# CDR3 substitutions in a nanobody against an archaeal GRAM domain-containing protein

A lone tryptophan sits in a strand near the N terminus of the target, a GRAM domain-containing protein from a Thermoplasmata archaeon. That strand, nearby loops and a C-terminal helix form the site considered here. All structures are modeled, so every effect on binding is a prediction rather than a measurement.

Target sequence: MDEFVLWEGKANLKMGIVKIAGELTITNKKLSFKSLSKEIEIKMRDIIRVEIVKKIIKRIKIETANQQYLFFVPRPENVFSLIKNFAGKKEGL

Starting nanobody: QVQLVESGGGSVQAGGSLRLSCAASGYTSSIKTVGWFRQAPGKEREGVAALGTGGGSTYYADSVKGRFTVSLDNAKNTVYLQMNSLKPEDTALYYCAAVNYEIVRILPPGAYLYWGQGTQVTVSA

The two are predicted to dock like this:
């Protein structure tokens, strides 16, 4: 299946106590986060778990075998749903 | 979970109009976007129009802008595609599809979870 953009917009990536502002692009194959100082790519097939962490400000937690990522995005339930539809899937599924 | 049934297809002369319906049943509260697709013989299925069920957002392929209008009747769980000024090039099998998130653009078929069976539209010269 060819790659296509599902969603893109501003997001913050939480690293420890700091948040890094950047642009998040989500395709059927990956998440790409780009800021002035960081570029991160997370393949959908590498995602083990995606969940909304429900604190005062909701955030999306993405877990791979090696790392966890926390993203603050607008309308987190919507972004969660589109990621959930593709997370963990191999080509052909 | 979610079932979609299209209706309203048929044959018309060029310049005519048809209204397609996509009736949804099952867990319809999960549906956030309904899209219309079409597939002509020998061609790939393509996005035609889409509507966000939360109100206000509609999207159209350039080839149908100004001629097609998508709308929602929440009380009937039905999405409509009003097709005006039909051309022979609009001849295709038309499908509705649904997904559990709001879109920001027309997306390819792979973005959608639920599909109807299709309804045929034939436009004669």
């Amino acid at each position: 299946m060819d790659e296509f953009v599902l969603w893109e917009g501003k997001a913050n990536l939480k690293m420890g106590i700091v948040k890094i502002a950047g642009e998040l692009t989500i395709t059927n194959k990956k998440l790409s986060f780009k800021s002035l100082s960081k570029e991160i790519e997370i393949k959908m097939r590498d995602i083990i778990r995606v969940e909304i962490v429900k604190k005062i400000i909701k955030r999306i937690k993405i877990e791979t075998a090696n790392q966890q990522y926390l993203f603050f995005v607008p309308r987190p339930e919507n972004v969660f749903s589109l990621i959930k539809n593709f997370a963990g899937k191999k080509e052909g599924l | 979970q979610v079932q979609l049934v299209e209706s309203g297809g048929g044959s018309v002369q060029a310049g005519g109009s048809l209204r397609l319906s996509c009736a949804a049943s099952g867990y319809t509260s999960s549906i956030k976007t309904v899209g219309w697709f079409r597939q002509a013989p020998g061609k790939e299925r393509e996005g035609v129009a889409a509507l966000g069920t939360g109100g206000g957002s509609t999207y159209y392929a350039d080839s149908v802008k100004g001629r097609f209008t998508v709308s929602l009747d929440n009380a009937k769980n039905t999405v409509y595609l009003q097709m005006n000024s039909l051309k022979p090039e609009d001849t295709a099998l038309y499908y509705c599809a649904a997904v559990n998130y709001e879109i920001v653009r027309i997306l390819p078929p792979g973005a959608y979870l639920y599909w109807g069976q299709g309804t045929q539209v034939t436009v004669s010269a």

Numbering is sequential along each chain and follows no antibody scheme. Residues cited with numbers of 100 or above belong to the binder's CDR3 loop, and those below 100 to the target. Each round modifies the baseline, the best design so far, and is compared with it.

## Round 1: Tyr101Leu and Gly110Asn

Tyr101Leu with Gly110Asn is predicted to impair binding severely. In the baseline, Tyr101 rests on Ser81 and Leu82 of the target helix, while Gly110 grazes Met1, Phe4 and Phe86. The variant cannot be placed reliably, leaving either substitution a possible cause, and both are dropped.

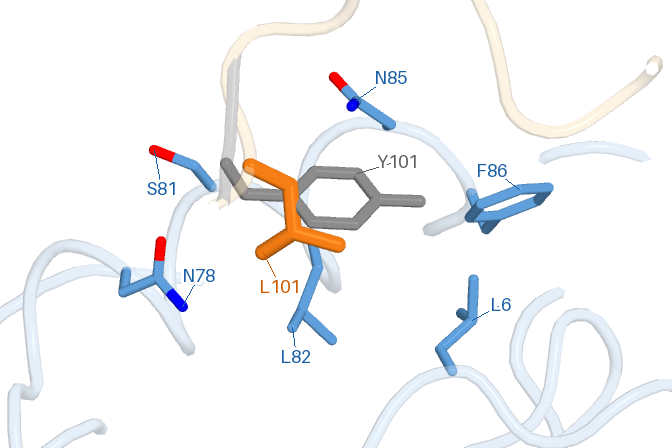
Tyr101Leu overlaid on the earlier pose near Ser81 and Leu82, with the old side chain gray, the new one orange and target residues blue. Only one of the repeated predictions is pictured each time, with dashes for its possible hydrogen bonds; a bond that most other predictions lack is treated as absent in the text.

## Round 2: Glu102Tyr

Glu102Tyr comes out ahead in the prediction and enters the baseline. Glutamate forms a salt bridge with the target's Arg75, whereas tyrosine lies against both Arg75 and Asn78, preserving the backbone hydrogen bond to Asn78. A broad ring covering these side chains appears more valuable than the charge pair.

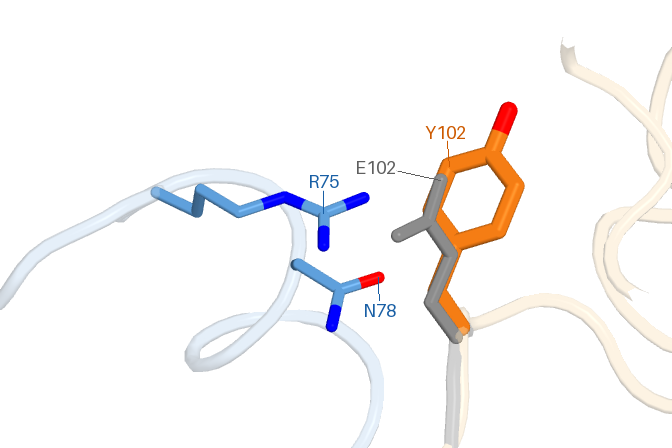
Glu102Tyr beside the target's Arg75 and Asn78.

## Round 3: Asn100Thr and Ala111Tyr

With Asn100Thr and Ala111Tyr, predicted binding is much weaker, and the baseline stands. Asn100 normally hydrogen-bonds to the target's Asn85, and Ala111 sits against Phe4. No dependable pose emerges. Threonine may be too short for that bond, or tyrosine too bulky for alanine's place.

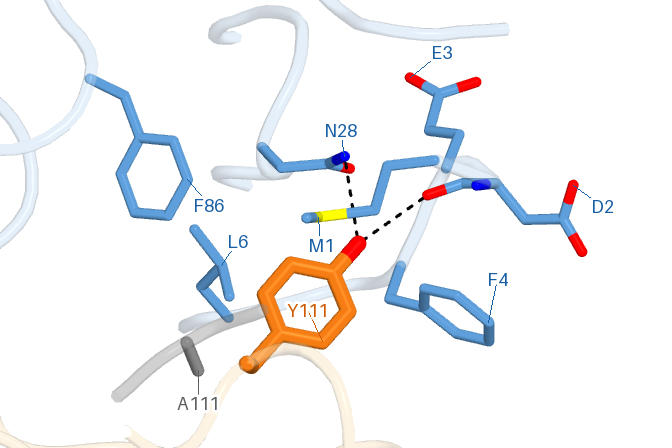
Ala111Tyr with target residues including Phe4, Leu6 and Phe86.

## Round 4: Arg105Ile

Arg105Ile underperforms in silico and is discarded. Isoleucine finds a nonpolar contact with the target's Val5 but forfeits arginine's salt bridge to Glu8. Unlike at position 102, the charge pair seems worth more than the packing that replaces it.

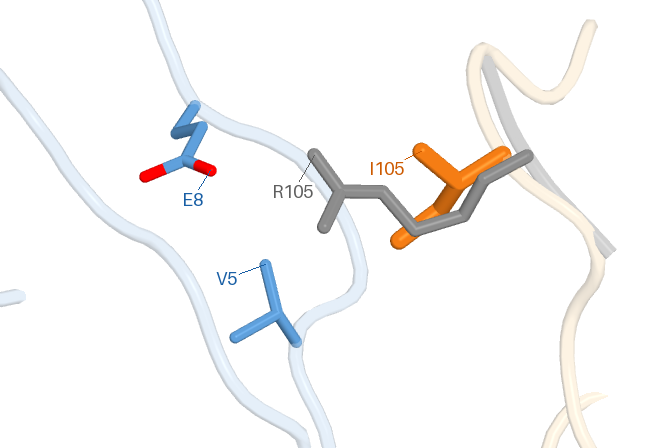
Arg105Ile beside the target's Val5 and Glu8.

## Round 5: Tyr101Phe

Tyr101Phe is predicted to improve binding and is carried forward. The ring stays on the target's Leu82, although the Ser81 contact lapses. Contacts alone do not explain the gain; plausibly, a ring without a hydroxyl is easier to bury against leucine.

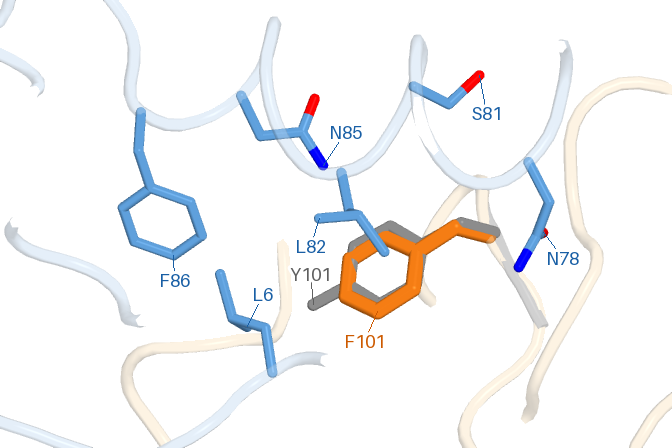
Tyr101Phe amid target residues including Ser81, Leu82 and Phe86.

## Round 6: Tyr102Gly

Tyr102Gly falls far behind in the prediction, so tyrosine stays. The backbone hydrogen bond to the target's Asn78 survives, but side-chain packing there disappears, and a new contact between Phe101 and Ser81 does not compensate. The side chain evidently matters, and glycine may also loosen the loop.

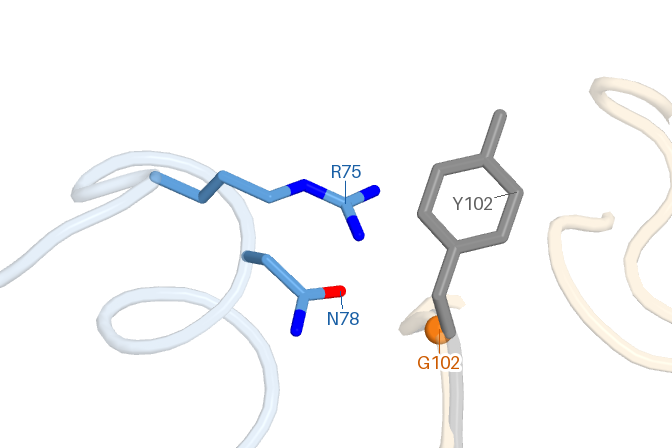
Tyr102Gly near the target's Arg75 and Asn78.

## Round 7: Ala111Val and Leu113Asn

Together, Ala111Val and Leu113Asn are predicted to be very harmful, and neither is kept. Valine touches the target's Phe4 as alanine does, asparagine exchanges leucine's packing on Asn85 for a hydrogen bond, and Phe101 gains Ser81 and Asn85. These contacts offer no clear explanation, though an exposed hydrogen bond may poorly replace nonpolar cover.

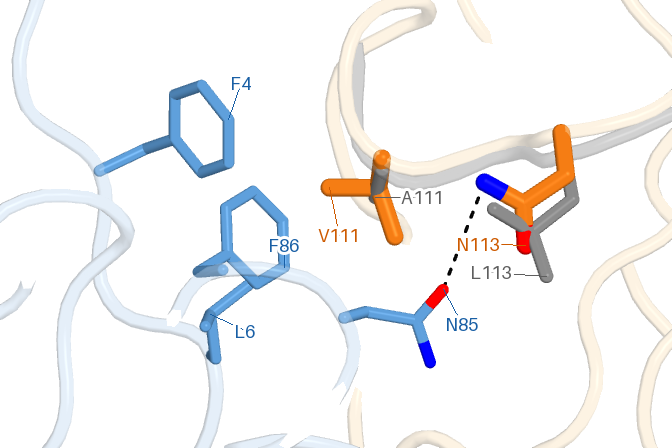
Ala111Val and Leu113Asn with the target's Phe4, Leu6, Asn85 and Phe86.

## Round 8: Ile106Phe and Gly110Trp

Ile106Phe with Gly110Trp leaves predicted binding essentially unchanged, and the baseline is retained. Tryptophan spreads over the target's Met1, Phe4, Leu6, Asn28 and Phe86, a largely nonpolar patch that glycine scarcely reaches. Phe4 gains Leu107 and a glancing touch from Phe106, but loses Ala111. The added contact brings no net benefit.

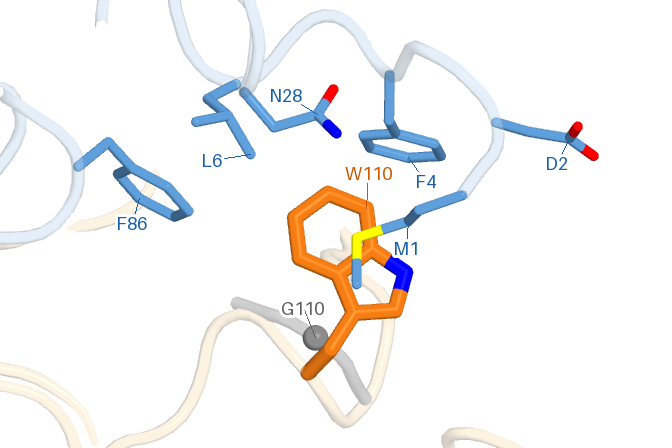
Gly110Trp among target residues including Met1, Phe4, Leu6, Asn28 and Phe86.

## Round 9: Pro108Val

Pro108Val underperforms badly in silico and is set aside. Proline lies against the target's Phe4, whereas the valine variant has no trustworthy pose. Since both are nonpolar and similar in size, proline's ring shape or backbone restraint is probably what matters.

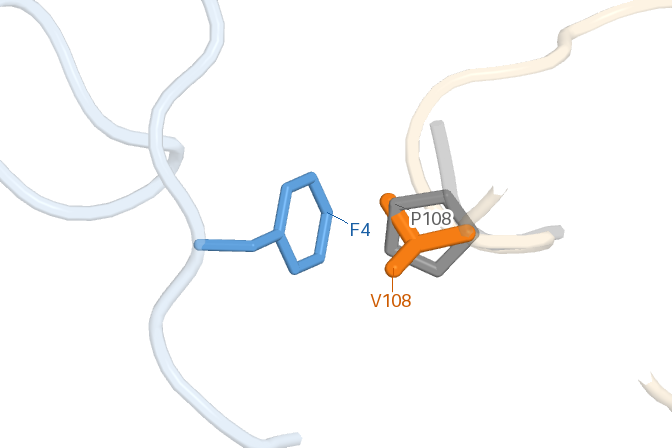
Pro108Val beside the target's Phe4.

## Round 10: Val104Thr and Ile106Phe

Predicted binding is stronger with Val104Thr and Ile106Phe, and both join the baseline. Valine skims the target's Leu6, and threonine, similar in shape but bearing a hydroxyl, also skims Trp7. Neither residue at 106 makes a lasting contact. Such small differences do not explain the gain or identify its source.

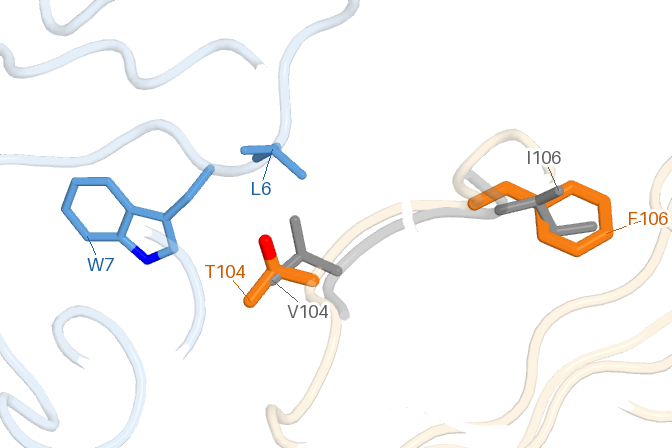
Val104Thr and Ile106Phe with the target's Leu6 and Trp7.

## Round 11: Tyr102Ser and Leu113Thr

The combination of Tyr102Ser and Leu113Thr comes out behind in the prediction and is not adopted. Serine keeps the backbone bond to the target's Asn78 but loses the packing on Arg75 and Asn78, while threonine hardly reaches Asn85. Phe101 picks up Ser81. Either smaller side chain could account for the decline.

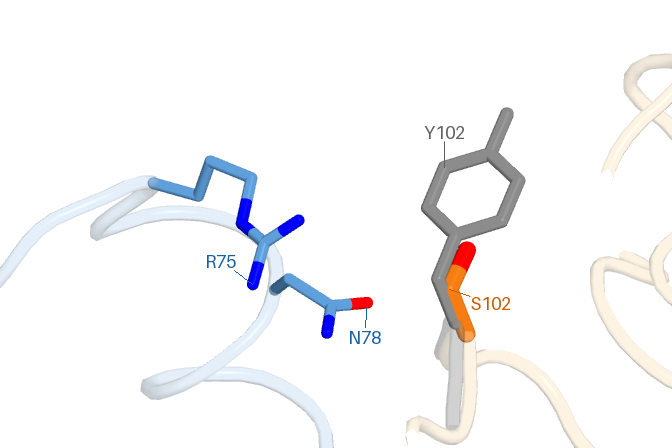
Tyr102Ser near the target's Arg75 and Asn78.

## Round 12: Gly110Trp

On its own, Gly110Trp is predicted to impair binding, so glycine remains. Tryptophan again covers the patch around the target's Phe4 and Phe86, Leu107 gains Phe4, and Arg105 packs against Glu8. However, Tyr102 leaves Arg75 and Ala111 leaves Phe4, suggesting that this loop accommodates the large ring at a cost elsewhere.

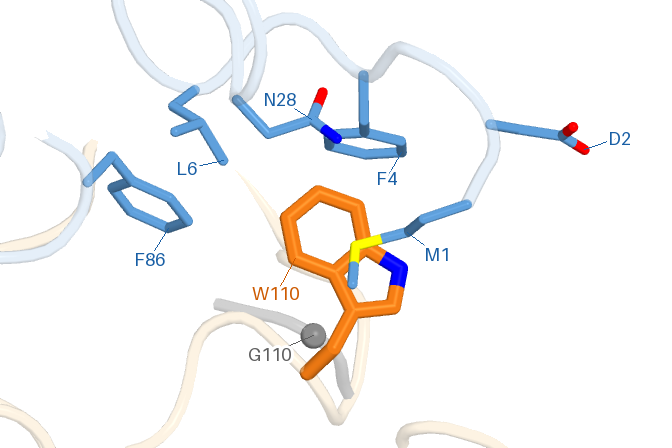
Gly110Trp with the target's Met1, Asp2, Phe4, Leu6, Asn28 and Phe86.

## Round 13: Phe101Met

Phe101Met makes predicted binding far weaker and is rejected. Phenylalanine rests on the target's Leu82, but with methionine the complex cannot be modeled with confidence. Hydrophobicity alone seems insufficient: a flat, rigid ring is probably needed, consistent with the result for the leucine-containing pair in round 1.

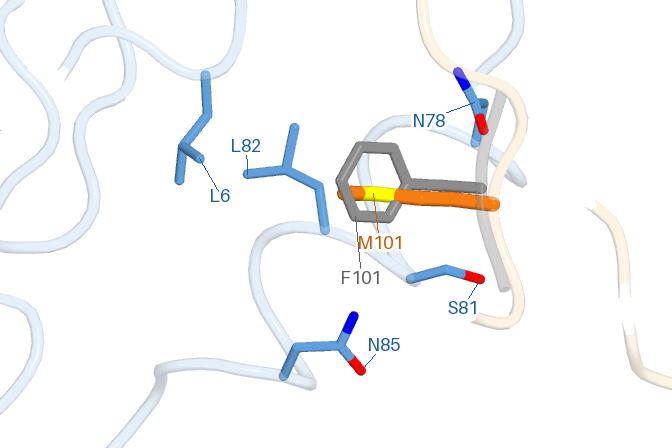
Phe101Met near target residues including Ser81, Leu82 and Asn85.

## Round 14: Ile103Pro and Gly110Trp

Ile103Pro with Gly110Trp outperforms the baseline in silico and replaces it. Tryptophan occupies the same patch as before, and Ala111 again loses Phe4. Proline only brushes the target's Leu6, where isoleucine has no persistent contact. Its neighbor Thr104, however, now forms a backbone-to-backbone hydrogen bond with Leu6, leans on Trp7 and hydrogen-bonds to the Glu8 backbone.

This variant differs from that of round 12 only by Pro103, so proline helps when Trp110 is present, perhaps by setting the loop against the target strand. Its effect without tryptophan is untested.

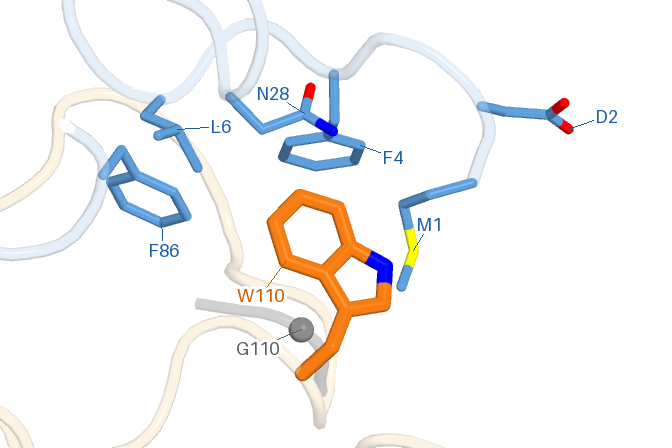
Gly110Trp surrounded by target residues including Met1, Phe4, Leu6, Asn28 and Phe86.

## Round 15: Arg105Leu and Ala111Leu

Arg105Leu plus Ala111Leu is predicted to be highly harmful, and the baseline holds. Arg105 lies along the target's Phe4 and Val5 and pairs with Glu8, while Ala111 lightly touches Leu6 and Phe86. The variant yields no credible pose. Losing the salt bridge, as in round 4, or crowding position 111 could be responsible.

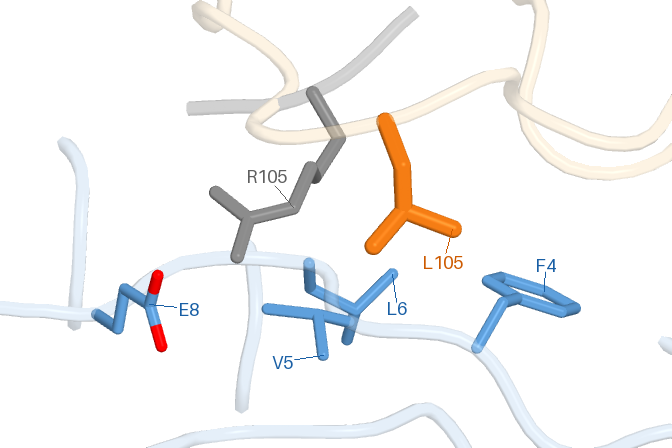
Arg105Leu with the target's Phe4, Val5, Leu6 and Glu8.

## Round 16: Asn100Leu and Trp110Lys

Asn100Leu with Trp110Lys comes out far behind in the prediction and is not retained. Its placement on the target is uncertain. Leucine cannot reproduce asparagine's hydrogen bond to Asn85, and lysine would put a charge on the nonpolar patch that tryptophan covers. Their separate effects are unknown.

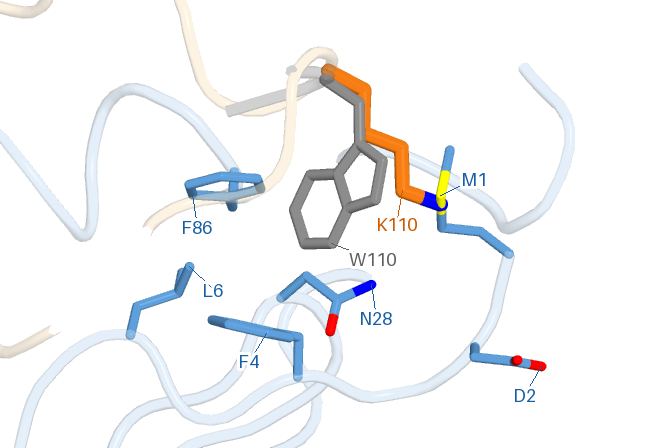
Trp110Lys overlaid on the earlier pose near the target's Met1, Phe4, Leu6, Asn28 and Phe86.

## The resulting design

The best design is that of round 14, carrying Tyr101Phe, Glu102Tyr, Ile103Pro, Val104Thr, Ile106Phe and Gly110Trp. Its interface is modeled with confidence, and its predicted binding is far stronger than that of the starting nanobody.

Final sequence: QVQLVESGGGSVQAGGSLRLSCAASGYTSSIKTVGWFRQAPGKEREGVAALGTGGGSTYYADSVKGRFTVSLDNAKNTVYLQMNSLKPEDTALYYCAAVNFYPTRFLPPWAYLYWGQGTQVTVSA

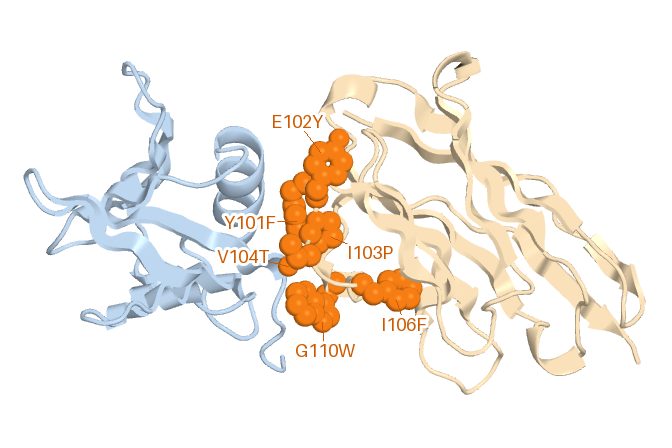
The whole final complex, with the target pale blue, the binder pale orange and side chains that differ from the start as orange spheres.

## What the target wants from a binder

On the helix side, the predictions favor aromatic rings: phenylalanine at binder position 101 against Leu82, and tyrosine at 102 against Arg75 and Asn78. Asn100 and Leu113 supply a hydrogen bond and packing at Asn85, although neither is tested alone.

Along the target's N-terminal segment, they favor Thr104 bonding to the strand backbone, Arg105 pairing with Glu8, Leu107 on Leu6 and Pro108 on Phe4. Trp110 covers the patch around Phe4 and Phe86, but shows a predicted gain only alongside Pro103.

The predictions argue against nonaromatic residues at 101, very small ones at 102, and loss of the charge at 105 or the proline at 108. Every enlargement of Ala111 also fares poorly, though always with a second substitution. Extra contacts are not favored in themselves, and seem to help only when the rest of the loop stays well seated.